Target, a DUF4125 domain-containing protein from Eubacteriales: MRFINDKFKRRDGHKDELINRIIDMEWSMFDQVVNIGGRAPCQDDEWTFYVMRFSQFAAFDDATLQSYEQDLLEIQAAGRNIITEKYGYMMEYTDQVYFDREIKSALPQISSEKNAMVDCIVNKLMDFEKVFAERYPILGSRSRPLQGTKTGGVSFHIYTIGELKTYSLRTLELYYRHIAGIDPADELHNPSFVIHRIMTRFYGYGSMDDAEARILRKR

Starting minibinder, 66 residues: MKDYEDLFQGPLQNFETFGYLAYLLYKNKDSPELFEKAKSELKSFLKYLKEKGFPSKRVEEYLKRF

The predicted pose of the binder on its target:
């Protein structure tokens, strides 16, 4: 089992250590994904994986993180892979006929209650990202489009639904409890602002304003 | 500052799209129709990266494998 190199890890308190344990389990599953001709280039980029996942989990509260760690432990014990399951759920929105025929029966089944919770969470997360993109249009323009596009790329909507479907219903309920009352205009607590603020620090920018200005100049 | 000018200079979410499309090719490797469809999607992703000015070199190199 391969874990993220310790040199990349942040260790500022209990929450960072909880996130590190989660990321190590996710990385070991990502590392195991089989591709044509050996490894995909992204499977050798531990730093980008860590930054991406750390930034996402920093916007979760402790209760949600603890529940998700338990989800991952159960998946690991069952010999399942959360990364390929996420990709499978995404296929419902990229090729529904193929998904229904070839993929759906091999995935954990999603109850109507869980589907409804995923939809509630996705709608809230899309509101957060929309407000972020209005505040920081340059950073927003380099993020996933909110919905499907005419050309390549998986939308924020598709990616987010695929990932949320891999969570247990208990984890989804805890996460919704955490985010439901957050005002999208609250830049301190809106998850999209939290995530992007942390990502810009990892890339060496002094602030999101600094990142916005410098990325615009590179264009 | 770390140099991610290739695939990952843009939003980190392009990392996940590449991983997804690579897996889709593998999943469909034994179906010529579905494999060509997955390859076409990867080519569309490459076009998207170039149109947005995101790094595309690793995707181009990966496409050369098949």
């Amino acid at each position: 089992m391969r874990f993220i190199n310790d040199k990349f890890k942040r260790r500022d308190g209990h929450k960072d250590e909880l996130i590190n344990r989660i990321i190590d389990m996710e990385w070991s599953m990502f590392d195991q994904v089989v591709n044509i001709g050996g490894r995909a280039p992204c499977q050798d980029d531990e730093w980008t994986f860590y930054v991406m996942r750390f930034s996402q989990f920093a916007a979760f509260d402790d209760a949600t993180l603890q529940s998700y760690e338990q989800d991952l432990l159960e998946i690991q014990a069952a010999g399942r892979n959360i990364i390929t399951e996420k990709y499978g759920y995404m296929m419902e929105y990229t090729d529904q006929v193929y998904f229904d025929r070839e993929i759906k029966s091999a995935l954990p089944q999603i109850s109507s209650e869980k589907n409804a919770m995923v939809d509630c969470i996705v709608n809230k997360l899309m509101d957060f990202e929309k407000v972020f993109a209005e505040r920081y249009p340059i950073l927003g323009s380099r993020s996933r489009p909110l919905q499907g596009t005419k050309t390549g790329g998986v939308s924020f909507h598709i990616y987010t639904i695929g990932e949320l479907k891999t969570y247990s219903l208990r984890t989804l309920e805890l996460y919704y409890r955490h985010i439901a009352g957050i005002d999208p205009a609250d830049e301190l607590h809106n998850p999209s602002f939290v995530i992007h603020r942390i990502m810009t620090r990892f890339y060496g920018y002094g602030s999101m304003d600094d990142a916005e200005a410098r990325i615009l100049r590179k264009r | 500052m770390k140099d991610y000018e290739d695939l990952f200079q843009g939003p980190l979410q392009n990392f996940e799209t590449f991983g997804y499309l690579a897996y889709l090719l593998y999943k469909n490797k034994d179906s010529p129709e579905l494999f060509e469809k997955a390859k076409s999607e990867l080519k569309s992703f490459l076009k998207y990266l170039k149109e947005k000015g995101f790094p595309s070199k690793r995707v181009e190199e990966y496409l050369k494998r098949f």

The site combined helices and loops of the target. Binder helix 2 lay across it, from a largely nonpolar patch at target F30, C42, F49 and M52 to another at target Y87, M90, M91 and T94. Around these lay the target's V34–A40 loop, R144 and Y98. Binding was never measured, and every structure and outcome described here is a computed prediction.

## Variant 1: G10A+Y26S

From what the model said, G10A+Y26S likely had no effect on binding, and the parent sequence (the best design so far) stayed. On binder helix 2, Y26 had rested against target V34, N35 and I36. Serine gave up V34 but hydrogen-bonded to the I36 backbone, possibly an even trade. Binder loop residue A10 made no lasting contact.

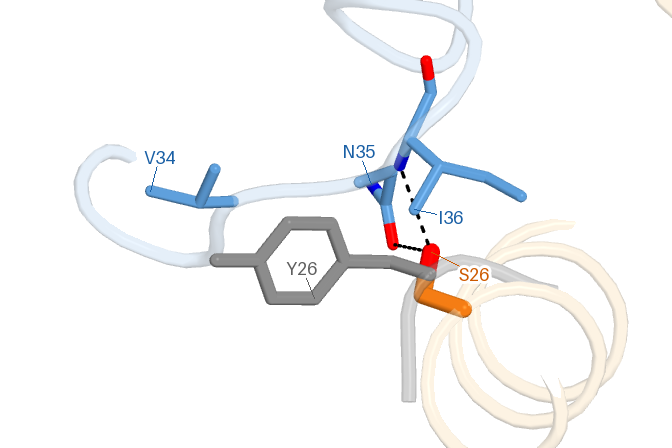
Y26S beside target V34, N35 and I36, with the old side chain gray, the new one orange and target residues blue. These views use one predicted model apiece and draw its polar contacts as dashes; the discussion ignores those that don't recur across predictions.

## Variant 2: Y26D+K27V

Y26D+K27V was predicted to be a probable wash and was not kept. Aspartate made the same trade as serine, exchanging target V34 for a hydrogen bond to the I36 backbone. Binder K27 had only grazed target Y98 and I103, while V27 formed a backbone hydrogen bond to Y98.

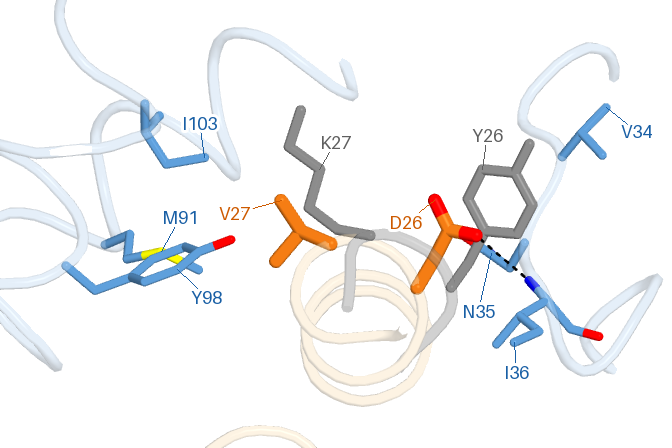
Y26D+K27V near target V34, N35, I36, Y98 and I103.

## Variant 3: F18L+Y26Q

In predicted binding, F18L+Y26Q far outperformed the parent sequence and replaced it. On helix 2, binder F18 had touched target P41, and leucine reached C42 as well. Binder Q26 hydrogen-bonded to the target I36 backbone. Serine and aspartate had made that bond without a net gain, which suggested a better fit at position 18, although neither mutation was tested alone.

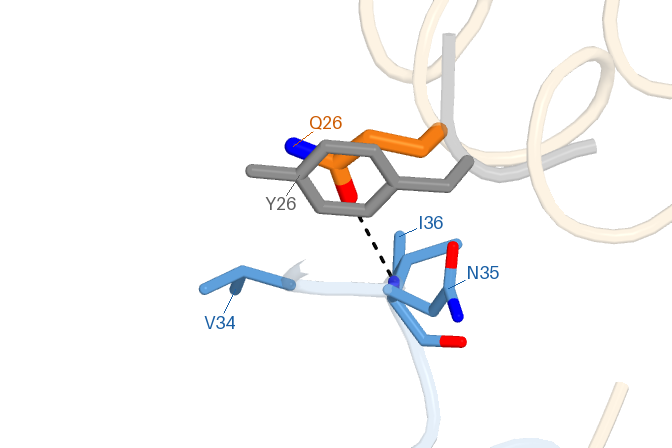
Y26Q beside target V34, N35 and I36.

## Variant 4: G10P+A22L+S44E

The modelled interface after G10P+A22L+S44E was plausibly less stable, so the parent sequence stood. Binder L22 met target N35 as alanine had, and positions 10 and 44 had no persistent contact before or after. Elsewhere, binder R58 lost its salt bridge to target D45, while binder Y62 gained hydrogen bonds to the target backbone. These contacts gave no clear cause.

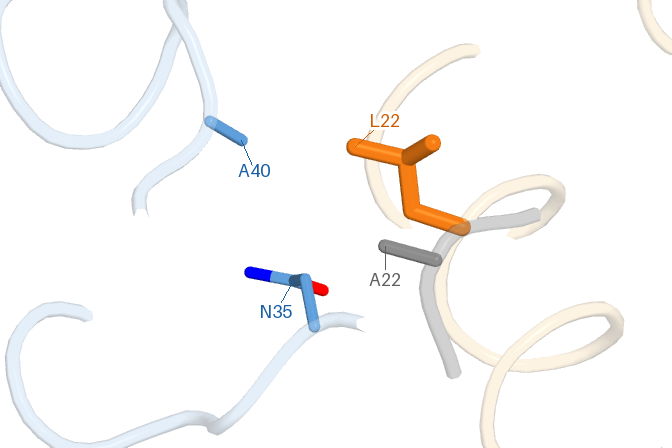
A22L near target N35 and A40.

## Variant 5: F15V+Y23T+R65D

According to the model, F15V+Y23T+R65D likely diminished binding greatly, and it was dropped. The binder could not be placed reliably. Its F15 had filled the patch around target F30 and F49, its Y23 had covered target Y87, G88 and M91, and its R65 had hydrogen-bonded to the target backbone at G37 and R39. Shorter side chains and a reversed charge could have undone any of these.

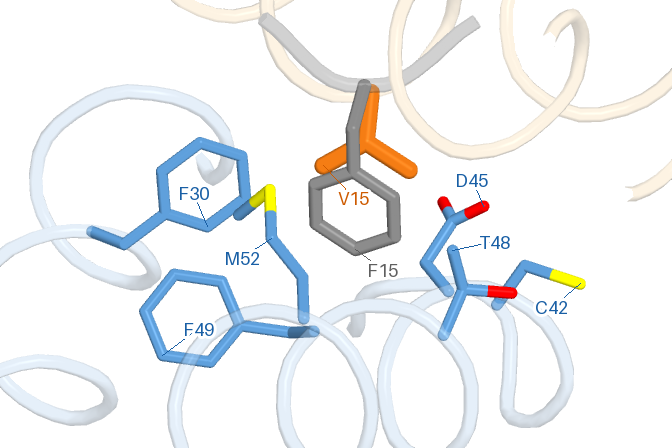
F15V among target F30, C42, D45, T48, F49 and M52.

## Variant 6: Q9S+Q13E

The prediction for Q9S+Q13E was a probable wash, leaving the parent sequence in place. Serine on binder helix 1 loosened the contact with target R142. Binder E13, in the following loop, only brushed target S143 and R144, so placing an acid near the arginine produced no salt bridge.

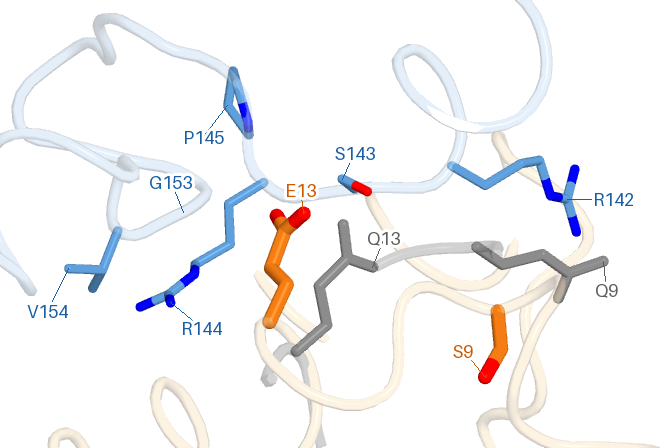
Q9S+Q13E near target R142, S143 and R144.

## Variant 7: L12A+Q13N+L18M

The L12A+Q13N+L18M variant outperformed the parent sequence in computed binding, and all three mutations were carried forward. In the binder loop, A12 still reached target M52, and N13 settled against target R144, which glutamine had hardly met. Flexible M18 on the binder retained target P41 and C42. Shorter loop residues may have allowed a closer approach, but the contributions could not be separated.

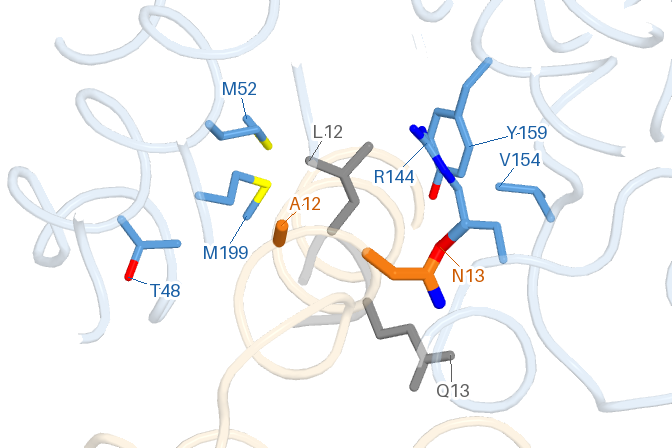
L12A+Q13N near target T48, M52, R144 and M199.

## Variant 8: L34S+Y62M

After L34S+Y62M, the predicted interface was plausibly less stable, and the variant was set aside. Binder L34 on helix 3 had leaned on target Y98, a contact serine lost. On helix 4, binder M62 kept target P41 but not A40. Both mutations reduced packing outside helix 2, and either could have been responsible.

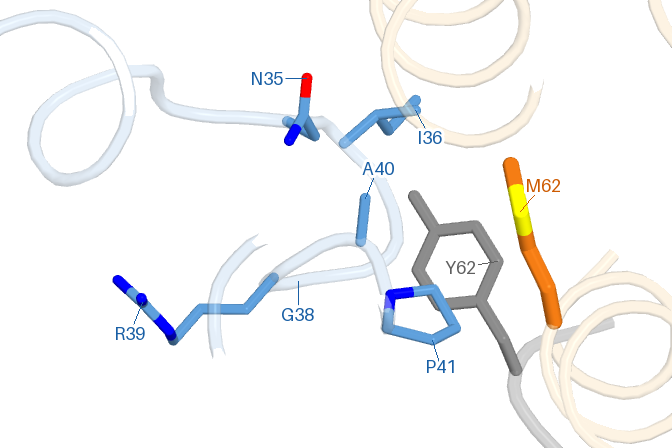
Y62M beside target I36, R39, A40 and P41.

## Variant 9: D6E+F8L+F35V

The model indicated that D6E+F8L+F35V likely weakened binding sharply, and it was not kept. On binder helix 1, position 6 remained free of the target, while L8 picked up target R142. On helix 3, binder F35 had reached target I36, but valine did not. That lost hydrophobic contact was a reasonable suspect, though binder A12 also left target M52.

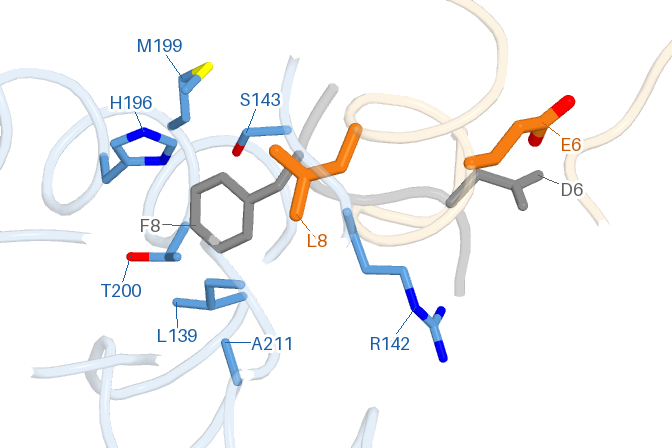
D6E+F8L near target L139, R142, S143 and M199.

## Variant 10: E16P+K27L

E16P+K27L came out of the prediction as a probable severe impairment and was dropped. No dependable bound arrangement emerged. Binder E16 had lain against target M52 and Y159, and binder K27 against target I103. Proline lacks a backbone amide hydrogen and glutamate's reach, so it may have disturbed both helix 2 and its contacts. A cost from K27L could not be excluded.

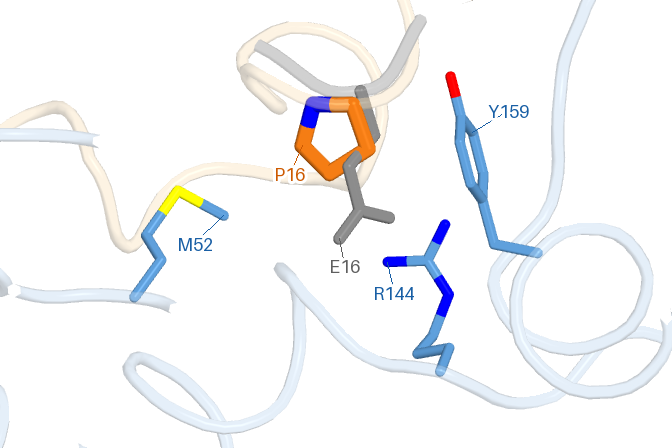
E16P near target M52, R144 and Y159.

## Variant 11: Y20F+Q26S+R58L

The expected binding of Y20F+Q26S+R58L fell far below that of the parent sequence, which stayed. Binder F20 kept the ring packing around target Y87 and M90 but had no hydroxyl to bond with target T94. Binder S26 held the target I36 backbone while losing V34 and N35, and binder L58 still met target P41. The missing hydrogen bond and the reduced loop packing may both have mattered.

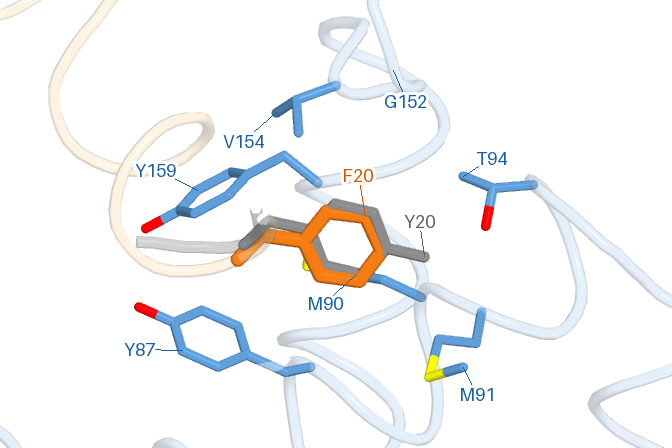
Y20F among target Y87, M90, M91, T94 and V154.

## Variant 12: Q26L+L34T

The computed interface after Q26L+L34T was plausibly much less stable, and the variant was discarded. Its position on the target was uncertain, leaving only the old contacts as a guide. Leucine could not reproduce a side-chain hydrogen bond from binder Q26 to the target I36 backbone, and threonine offered less nonpolar surface where binder L34 had met target Y98.

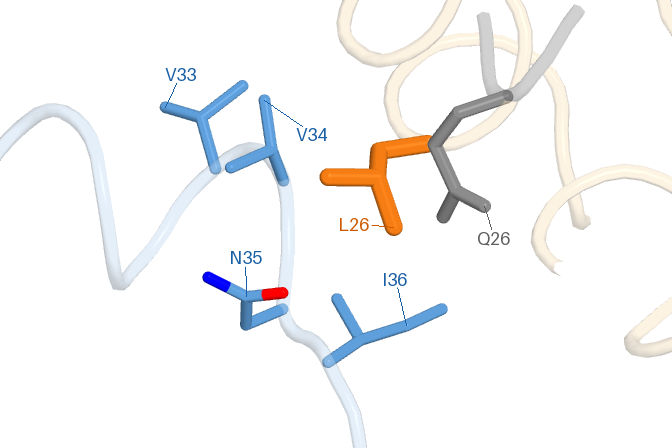
Q26L beside target V33, V34, N35 and I36.

## Variant 13: N13E+M18F

From what the model said, N13E+M18F likely diminished binding greatly, so the parent sequence stood. Binder E13 stayed against target R144 and added a backbone hydrogen bond, but no salt bridge. Binder F18 kept target P41 and lost C42, reversing the change in variant 3. Glutamate at 13 had been tolerated in variant 6, so the rigid ring seemed the likelier cause.

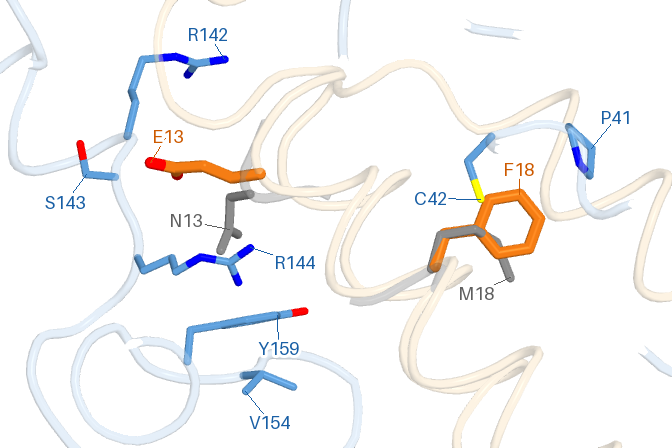
N13E+M18F near target P41, C42 and R144.

## Variant 14: T17V+G19M+R58F

T17V+G19M+R58F was modelled as a probable large impairment and was not kept. Binder G19 on helix 2 had skimmed target C42 and Y87, whereas methionine pressed against both, plus target F30, V33 and Q43. Binder V17 moved from target G153 to R144 and V154, and binder F58 retained target P41. Binder A12 and N13 lost their contacts, suggesting that the added bulk displaced the neighboring loop.

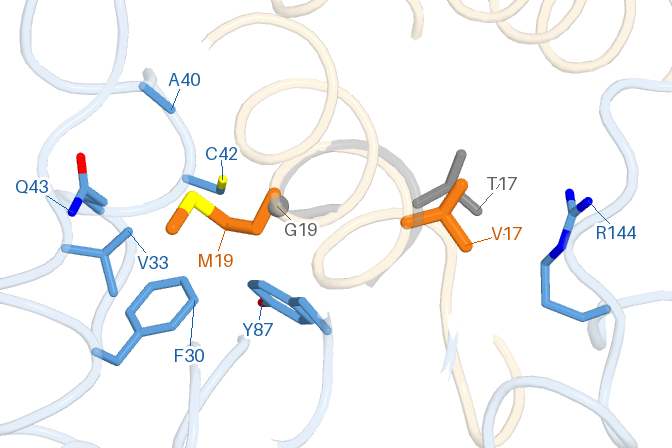
T17V+G19M among target F30, V33, C42, Q43, Y87 and R144.

## Variant 15: F15L+N28K

The F15L+N28K variant surpassed the parent sequence in predicted binding and took its place. Binder L15 released target M52 but kept F30, C42, D45, T48 and F49. At the other end of helix 2, binder N28 had hydrogen-bonded to target Y98. Lysine lay against that ring and took over the salt bridge to target D95 from binder K37. Binder N13 and T17 also gained hydrogen bonds to target R144, so either mutation may have helped seat the helix.

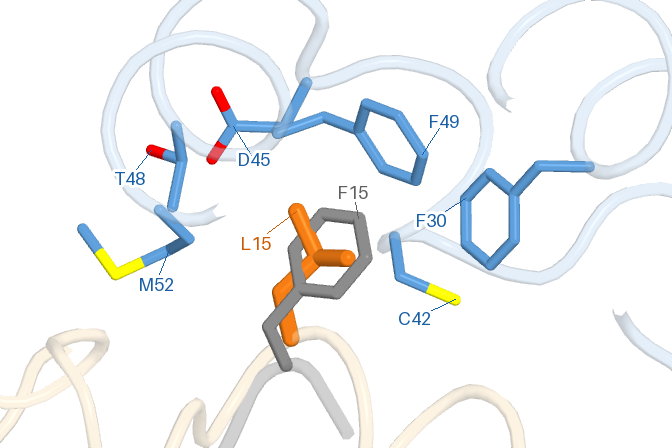
F15L among target F30, C42, D45, T48, F49 and M52.

## Variant 16: T17D+Y23F

With T17D+Y23F, the modelled interface was plausibly less stable, and the variant was dropped. Binder D17 replaced threonine's hydrogen bond to target R144 with a salt bridge, while binder F23 kept tyrosine's contacts with target T84, Y87, G88 and M91. The contacts did not explain the decline. Aspartate's low helix propensity or the cost of desolvating its charge may have contributed.

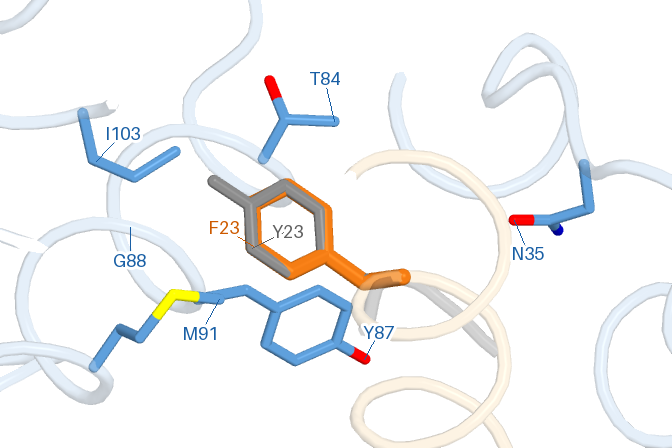
Y23F among target T84, Y87, G88 and M91.

## Variant 17: T17D+G19H

By the model's account, T17D+G19H likely reduced binding, and the parent sequence stayed. Binder D17 again paired with target R144 and also hydrogen-bonded to target Y159. Binder H19 reached the same residues as M19 had and hydrogen-bonded to target Y87. Crowding where glycine had sat could have outweighed these additions, as could the aspartate shared with variant 16.

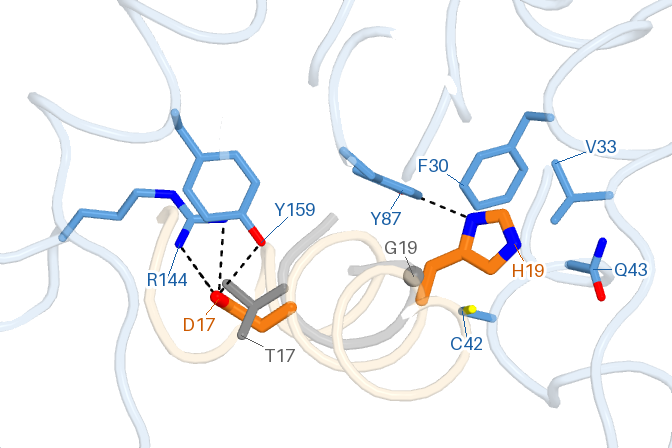
T17D+G19H near target F30, C42, Y87, R144 and Y159.

## Variant 18: F8M+Y20F+F45I

The prediction for F8M+Y20F+F45I was a probable major impairment, and it was not adopted. Binder position 8 shifted from target I215 to R142 and S143, and binder I45 newly touched target G152. Binder F20 again lost the hydrogen bond to target T94, while binder N13 and T17 lost theirs to target R144. The echo of variant 11 implicated the Y20 hydroxyl without isolating it.

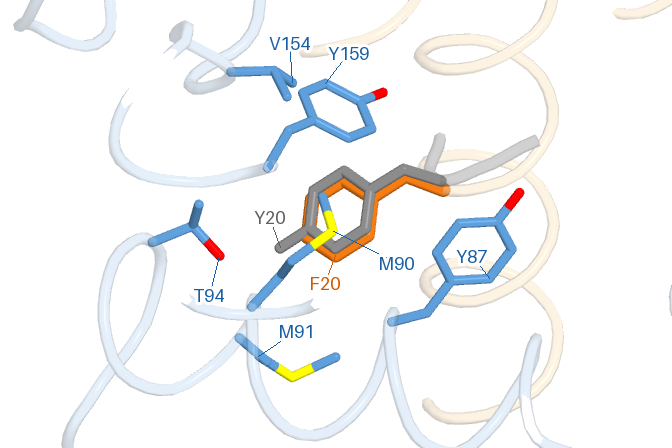
Y20F among target Y87, M90, M91, T94 and V154.

## The resulting design and the target's preferences

The best design was variant 15, predicted to bind far better than the start and with a confidently modelled interface. In all, it carried L12A+Q13N+F15L+F18M+Y26Q+N28K.

Its sequence: MKDYEDLFQGPANNLETMGYLAYLLQKKKDSPELFEKAKSELKSFLKYLKEKGFPSKRVEEYLKRF

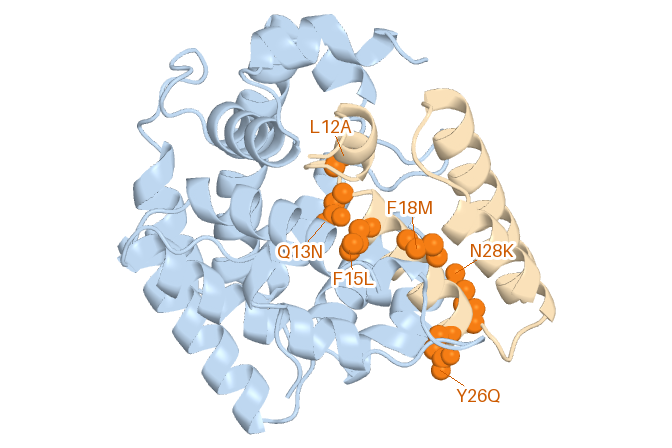
The whole final complex, with the target pale blue, the binder pale orange and side chains that differ from the start as orange spheres.

Every variant combined mutations, so preferences at single positions remained inferences. The predictions favored an interface carried by binder helix 2. That meant a sizeable hydrophobic residue such as leucine at 15 for the target F30 and F49 patch, and leucine or methionine at 18 for target P41 and C42. It also meant glycine at 19 and tyrosines at 20 and 23 around target Y87, with the first bonding to target T94.

The favored polar partners were binder N13 and T17 for target R144, binder E16 for target K86 and Y87, binder Q26 for the target I36 backbone, and binder K28 for target D95. Outside helix 2, binder L34 covered target Y98, while binder F35, Y62 and R65 held the target stretch from I36 to P41.

The predictions disfavored variants with proline at binder position 16, aspartate at 17, phenylalanine at 18, 20 or 23, bulk at 19, or leucine at 26. They also went against those that cut positions 15, 23, 34 or 35 down to valine, threonine or serine. Extra contacts alone did not improve predicted binding, and the favored designs kept helix 2 uncrowded with its hydrogen bonds to the target in place.